Researcher: An isoleucine stands out from a helix in the middle of this site, on an anti-sigma factor antagonist from Leptospiraceae. The binder is a 71-residue minibinder.

The target sequence is: MAKFEFPSLVIETTSIEIKGEVVQLVSFVGQITNTNAYEINRNITSVFEEGIYQIILDLKKLEYINSIGVATLIGIIKTVETQKGKIKIGGLNHFLENVIQLMDLPKKVQIYHTKEEAILNWT

The starting binder is: SKEKRAFAQFLKKNQVSAGKAIASYKRDLANSGGMSRREYDNLKARIENAIDARSRFGKRLAELQVELANE

Predicted structure:
């Protein structure tokens, strides 16, 4: 478990093995706002372990996100696609359900109710 | 509806703040005199993604404004 602290946001990461693959679980807890979005965006690459492009994003506890935060998430998804990896979303709260539709995610980016469900359905 | 108006206000506030953030990134790019090529390319990608996200927010806002006017 690694912890990356920003003003009003904590990103928690851990790695598990699923069917011989190393998968990185990444949880966003708190808010991405005008006051912290630049710092988060500049440092987001360092949150992810280099060489691991099997990702579960847990957004259940991400209470607020601005457009720069959305751009940051889009950038993560694009990087995983470019590296021919796999990314799933392991949870959304009610607010983020409306925001996610704006991201026009590729169909292969599957969304589950919880990160536990995403783990169970990892293929 | 009440929820639709709240989301429209969220999108509207984000248009101004997103514009300010993008301008700040562009100033960083213009002042890149010690920046590595990787850093420069990353900053360009961040700007492009930020413009794209702002555009998506703006499009949704326009749609909601029409829907709210027809309620």
């Amino acid at each position: 478990m690694a912890k990356f602290e920003f003003p009003s946001l904590v990103i928690e990461t851990t790695s598990i093995e699923i069917k011989g693959e190393v998968v990185q679980l990444v949880s966003f807890v708190g808010q991405i706002t005008n006051t912290n979005a630049y710092e988060i965006n500049r440092n987001i690459t360092s949150v992810f372990e280099e060489g691991i492009y099997q990702i579960i994003l847990d957004l259940k506890k991400l209470e607020y996100i601005n457009s720069i935060g959305v751009a940051t998430l889009i950038g993560i998804i694009k990087t995983v696609e470019t590296q021919k990896g796999k990314i799933k979303i392991g949870g959304l709260n009610h607010f983020l359900e409306n925001v996610i539709q704006l991201m026009d995610l590729p169909k292969k980016v599957q969304i589950y109710h919880t990160k536990e469900e995403a783990i169970l359905n990892w293929t | 509806s009440k929820e639709k108006r709240a989301f429209a206000q969220f999108l509207k506030k984000n248009q101004v703040s997103a514009g300010k953030a993008i301008a700040s990134y562009k100033r960083d790019l213009a002042n890149s005199g010690g920046m590595s090529r990787r850093e420069y390319d990353n900053l360009k990608a961040r700007i492009e993604n930020a413009i794209d996200a702002r555009s998506r927010f703006g499009k949704r806002l326009a749609e909601l404004q029409v829907e709210l006017a027809n309620e």

How do they meet?

Modeller: That isoleucine is the target's I68, and the binder's first helix covers it with A21 and Y25. On the same helix, F7 and F10 lie against target F95 and V99. The binder's second helix runs past target N41, A71 and L102. All structures and binding effects here are computed, with none measured experimentally.

Researcher: The first step is N49F, in the second helix. The binder's N49 touches target A71 and hydrogen-bonds to K78. Is it worth making?

Modeller: Probably, yes. A gain in binding is predicted, and this becomes the incumbent, the design that further changes build on. The ring gives up the hydrogen bond and lies across target A71, I74, G75 and K78. Broader packing may help, although contacts shift elsewhere too.

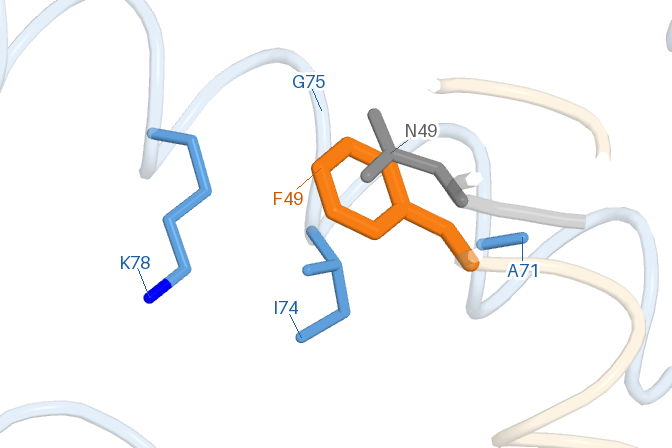
N49F is shown beside target A71, I74, G75 and K78, with the old side chain gray, the new one orange and target residues blue. Each close-up shows one of several predicted models, with close polar atoms joined by dashes; the discussion ignores those that don't recur across predictions.

Researcher: The binder's A53, a turn along, touches target S67 and M103. Does A53W strengthen the hold?

Modeller: No, predicted binding gets much weaker. The variant has no reliable placement on the target. Alanine probably sits where the helices approach closely, leaving too little room for tryptophan.

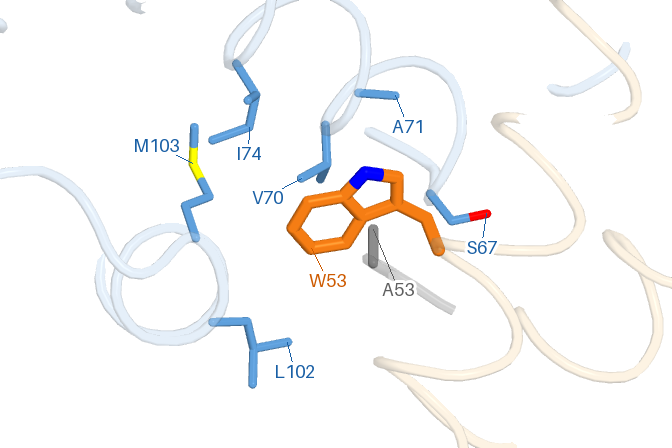
A53W is shown with target S67, V70, A71, I74, L102 and M103.

Researcher: The binder's F7 rests on target F95, N98 and V99. Would you expect F7S to loosen the hold?

Modeller: Yes, sharply, in the prediction. No dependable bound arrangement emerges. A small, polar serine presumably cannot replace a ring covering this largely hydrophobic patch.

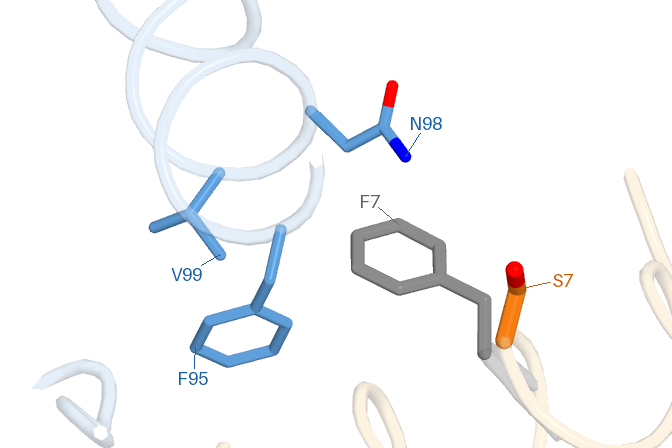
F7S is laid onto the earlier design's pose, beside target F95, N98 and V99.

Researcher: The incumbent's F49 spans target A71, I74, G75 and K78. Is F49Q worthwhile?

Modeller: Not for binding; little difference is expected, so F49 stays. Glutamine touches only target A71, while binder F7 picks up target L102. The ring's broad packing thus seems dispensable, and the contacts don't explain why glutamine matches it when asparagine falls short.

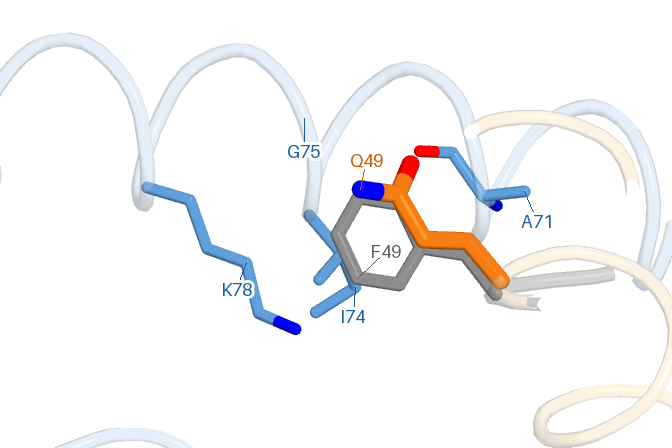
F49Q is shown with target A71, I74, G75 and K78.

Researcher: The binder's Y25 lies against target Y38 and I68. Does Y25L improve the grip?

Modeller: No, modelled binding falls steeply. Leucine touches target N41 instead, and binder A18 also loses target I68. Binder S24 and D28 settle against target Y38, but apparently cannot compensate. Tyrosine's long, flat side chain may be better at bridging that ring and the isoleucine.

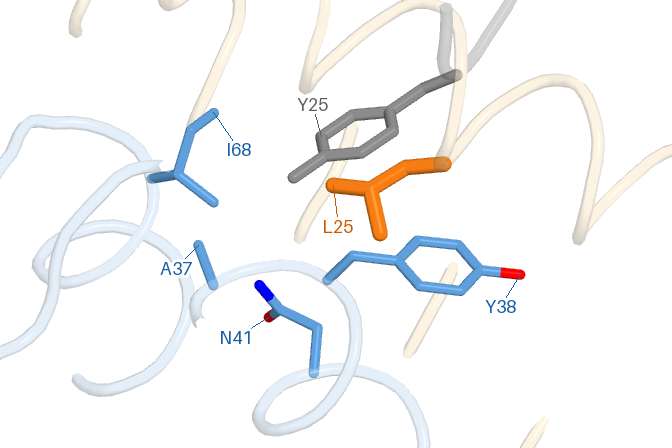
Y25L is shown with target A37, Y38, N41 and I68.

Researcher: In the second helix, binder F57 contacts target N66, S67, V70, V99 and L102. Would F57L weaken the interaction?

Modeller: Yes, a large loss is predicted, and the binder's position becomes uncertain. Leucine is still hydrophobic, so the size and shape of phenylalanine probably matter for filling this space between target helices.

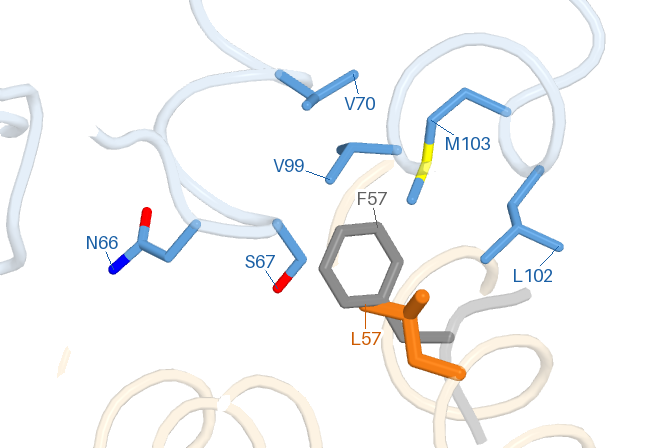
F57L is shown with target N66, S67, V70, V99, L102 and M103.

Researcher: The binder's A21 sits against target I68. Is there a case for A21S?

Modeller: Probably not; binding is predicted to fall a long way. Serine still touches I68, so the contacts alone say little. One possibility is that its hydroxyl sheds water against a hydrocarbon side chain and gets no hydrogen bond in return.

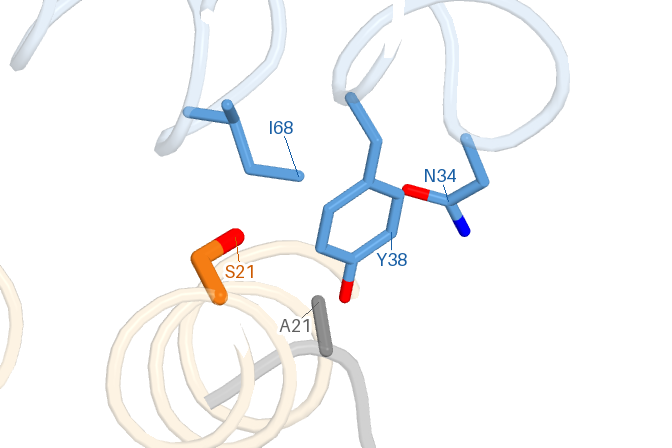
A21S is shown with target N34, Y38 and I68.

Researcher: The binder's R56, in the second helix, hydrogen-bonds to the backbone of target L102 and touches M103 and D104. Does R56I strengthen binding?

Modeller: No, it is expected to be far weaker, and no convincing complex results. Short, branched isoleucine offers neither a side-chain hydrogen bond nor a positive charge near the acidic D104, which may account for the loss.

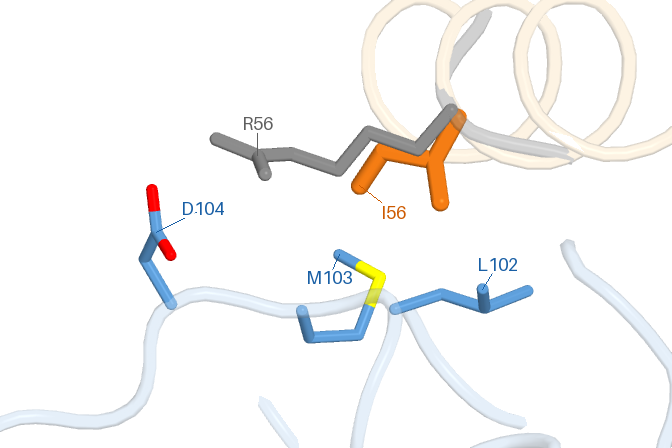
R56I is laid onto the earlier design's pose, beside target L102, M103 and D104.

Researcher: The binder's F10 nestles among target Y64, I65, N66, F95 and V99. Would you expect F10H to loosen things?

Modeller: Yes, the computed hold is much looser, with no trustworthy pose to inspect. Histidine keeps a ring, but a smaller, more polar one that likely suits these mostly nonpolar surroundings poorly.

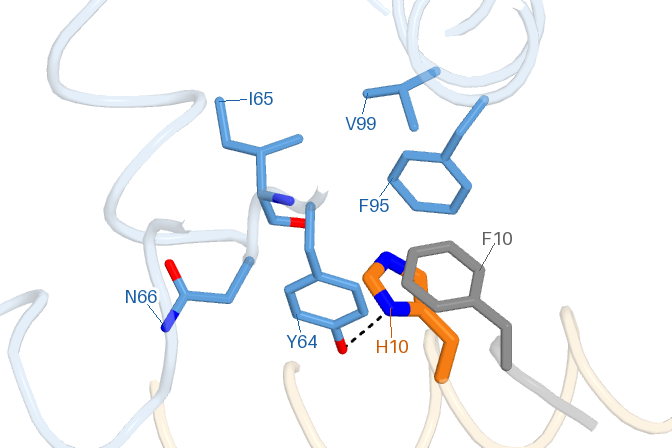
F10H is shown with target Y64, I65, N66, F95 and V99.

Researcher: In the first helix, binder A18 touches target I68. Is A18L worth it?

Modeller: Probably not; a steep drop in binding is predicted. The binder cannot be placed with any certainty. My inference is that leucine crowds the protruding I68 and keeps the helix from seating.

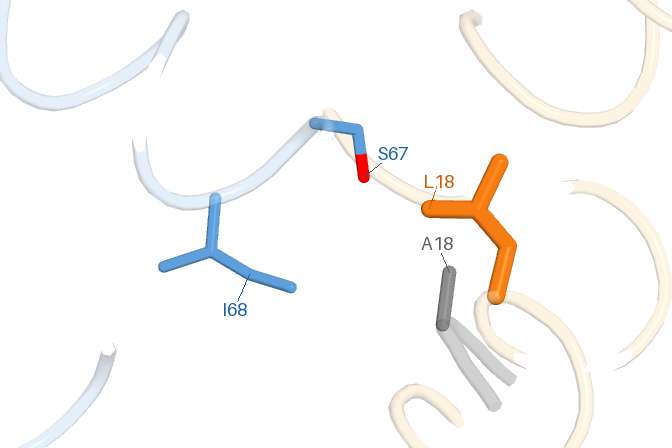
A18L is shown with target S67 and I68.

Researcher: A turn earlier, binder N14 touches target S67 and hydrogen-bonds to its side chain and backbone. Does N14D tighten the hold?

Modeller: Yes, predicted binding strengthens, and the incumbent now carries N14D/N49F. Aspartate keeps the same contacts. Target S67 lies at the start of a helix, where free backbone NH groups favor a negative charge, so the same hydrogen bonds may become stronger.

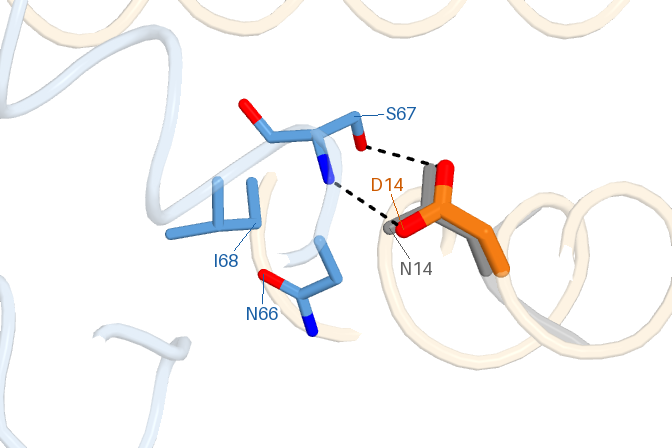
N14D is shown with target N66, S67 and I68.

Researcher: Back at binder F49, which covers target A71, I74, G75 and K78, would F49D loosen the hold?

Modeller: No, the predicted hold is about the same, and the incumbent keeps F49. Aspartate touches target A71 and forms a salt bridge with K78. Charge pairing plausibly makes up for the lost packing.

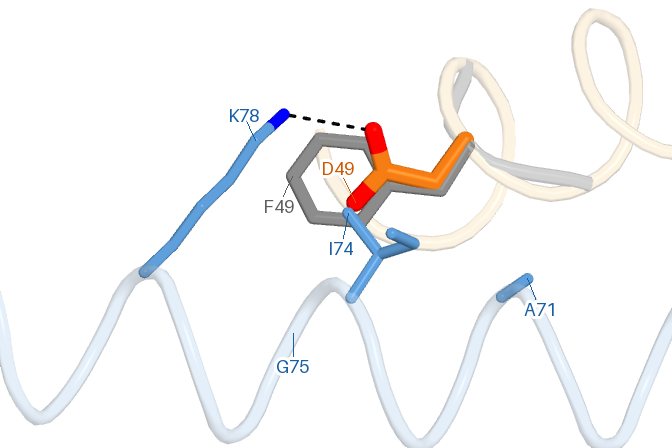
F49D is shown with target A71, I74, G75 and K78.

Researcher: The binder's A53 still meets target S67 and M103. Is A53Y worth making?

Modeller: Probably not; binding is predicted to fall. Tyrosine adds target V70, A71 and I74 and hydrogen-bonds to the D104 backbone. However, binder F57 loses target V99, and binder R56 trades its contacts with target L102 and M103 for a salt bridge to D104. As with tryptophan, bulk here seems to disturb the surrounding fit.

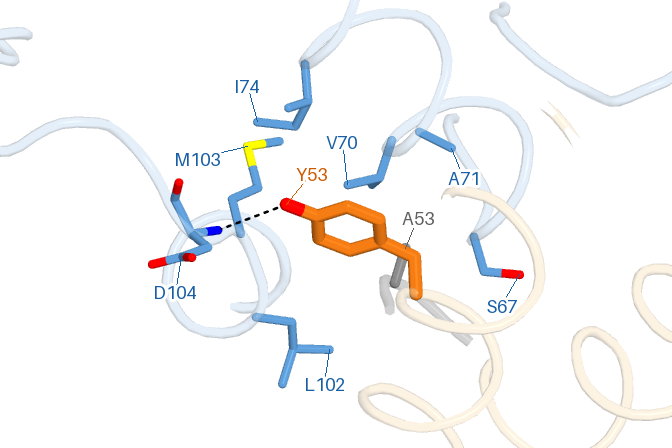
A53Y is shown with target S67, V70, A71, I74, L102, M103 and D104.

Researcher: Earlier in the second helix, binder R46 leans on target Y38 and N41. Does R46F strengthen the grip?

Modeller: Yes, modelled binding improves, and the change joins the incumbent. Phenylalanine keeps those partners and adds target A37, I68, A71 and T72. Binder I22 also reaches target I68, while binder Y25 and N42 engage target Y38. The ring probably fills a hollow between target helices, and removing a positive charge near target R42 may help.

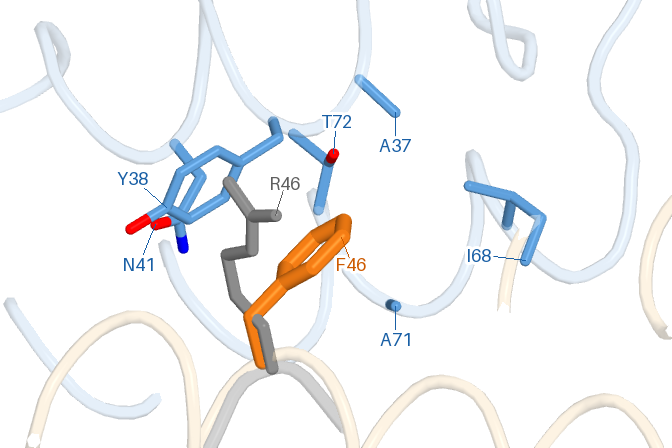
R46F is shown with target A37, Y38, N41, I68, A71 and T72.

Researcher: The binder's F7 now touches target F95, N98, V99 and L102. Would F7Y weaken the hold?

Modeller: No, it is expected to stay roughly level, so F7 remains. Tyrosine keeps F95 and N98, loses the others and hydrogen-bonds to the N98 backbone. Set beside serine, this suggests that the ring is what matters and an added hydroxyl is tolerated.

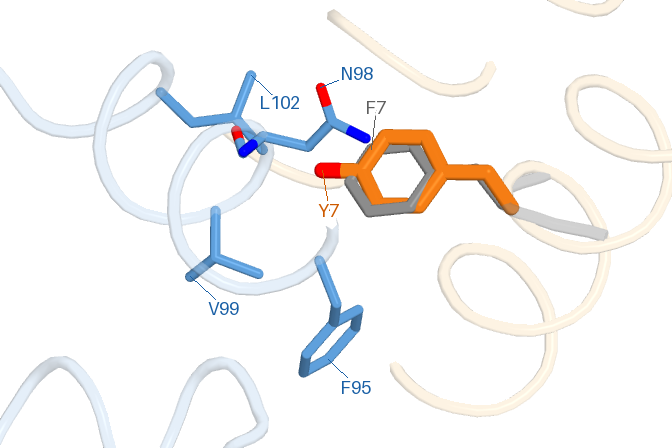
F7Y is shown with target F95, N98, V99 and L102.

Researcher: The incumbent's R56 now lies against target D104 in a salt bridge. Is R56Y worthwhile?

Modeller: Probably not; a large fall in binding is predicted. Tyrosine touches target I74 and M103 and hydrogen-bonds to the backbone of L102 and M103. Yet the salt bridge goes, binder F7 loses target F95, and binder F10 loses target I65 and N66. Since isoleucine also fares badly, arginine's charge and flexible reach look important.

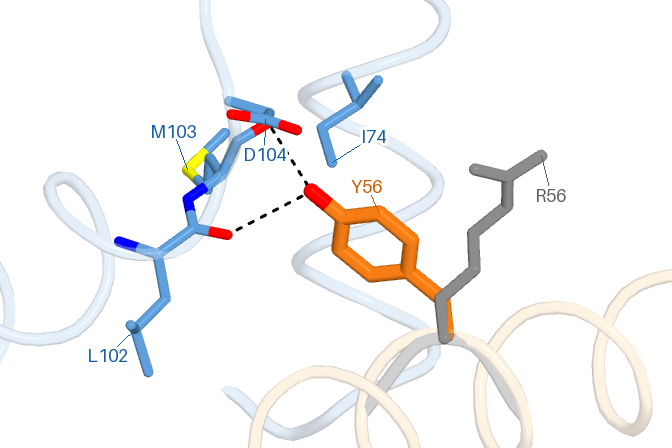
R56Y is shown with the old binder laid onto the new pose, beside target I74, L102, M103 and D104.

Researcher: The binder's A50, in the second helix, only grazes target I68 and A71. Does A50F strengthen binding?

Modeller: No, computed binding gets weaker. The ring does settle on both, but binder A21 and I22 lose target I68, and binder N42 loses its hydrogen bond to target Y38. It appears to compete with the first helix for the same surface.

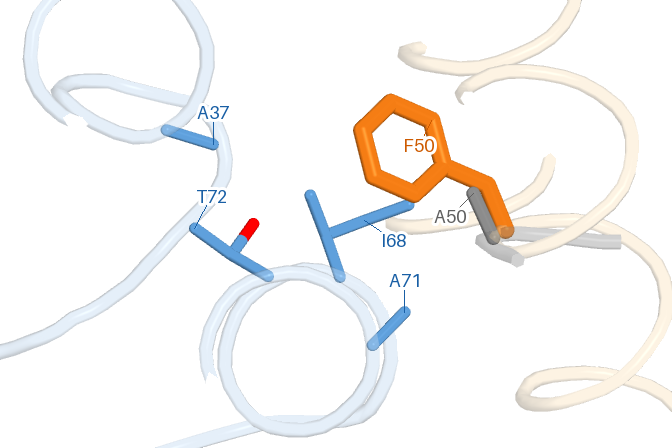
A50F is shown with target A37, I68, A71 and T72.

Researcher: Which design comes out best overall?

Modeller: The one carrying N14D/R46F/N49F. It is predicted to bind far better than the start, and its interface is modelled with confidence.

Its sequence is: SKEKRAFAQFLKKDQVSAGKAIASYKRDLANSGGMSRREYDNLKAFIEFAIDARSRFGKRLAELQVELANE

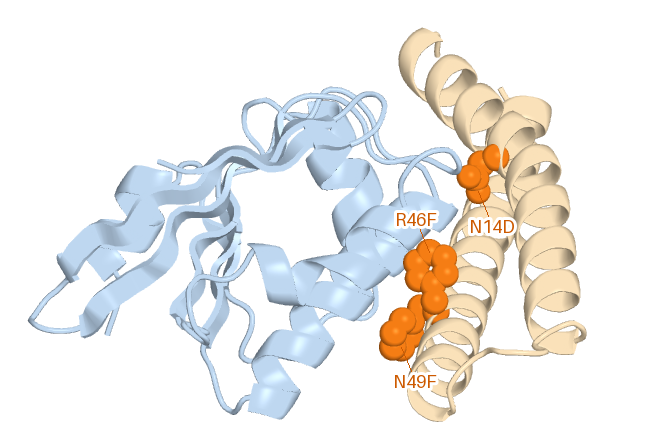
The whole final complex is shown with the target pale blue, the binder pale orange and the side chains that differ from the start as orange spheres.

Researcher: So what does this target want from a binder?

Modeller: The predictions favor aromatic anchors. Binder F7, F10 and F57 cover the surface around target F95, V99 and L102, while binder Y25 and F46 span target Y38 and I68. Tyrosine also serves at position 7, but serine there, histidine at 10 and leucine at 25 or 57 are all costly.

They also favor well-placed charges: aspartate at binder position 14, facing target S67, and arginine at 56, beside target D104. Binder position 49 is more forgiving, with phenylalanine, glutamine and aspartate faring about equally.

Between the anchors, the predictions favor alanine at binder positions 18, 21, 50 and 53. They argue against a hydroxyl at 21 and against bulk at the others, where even a side chain that gains contacts can cost its neighbors theirs.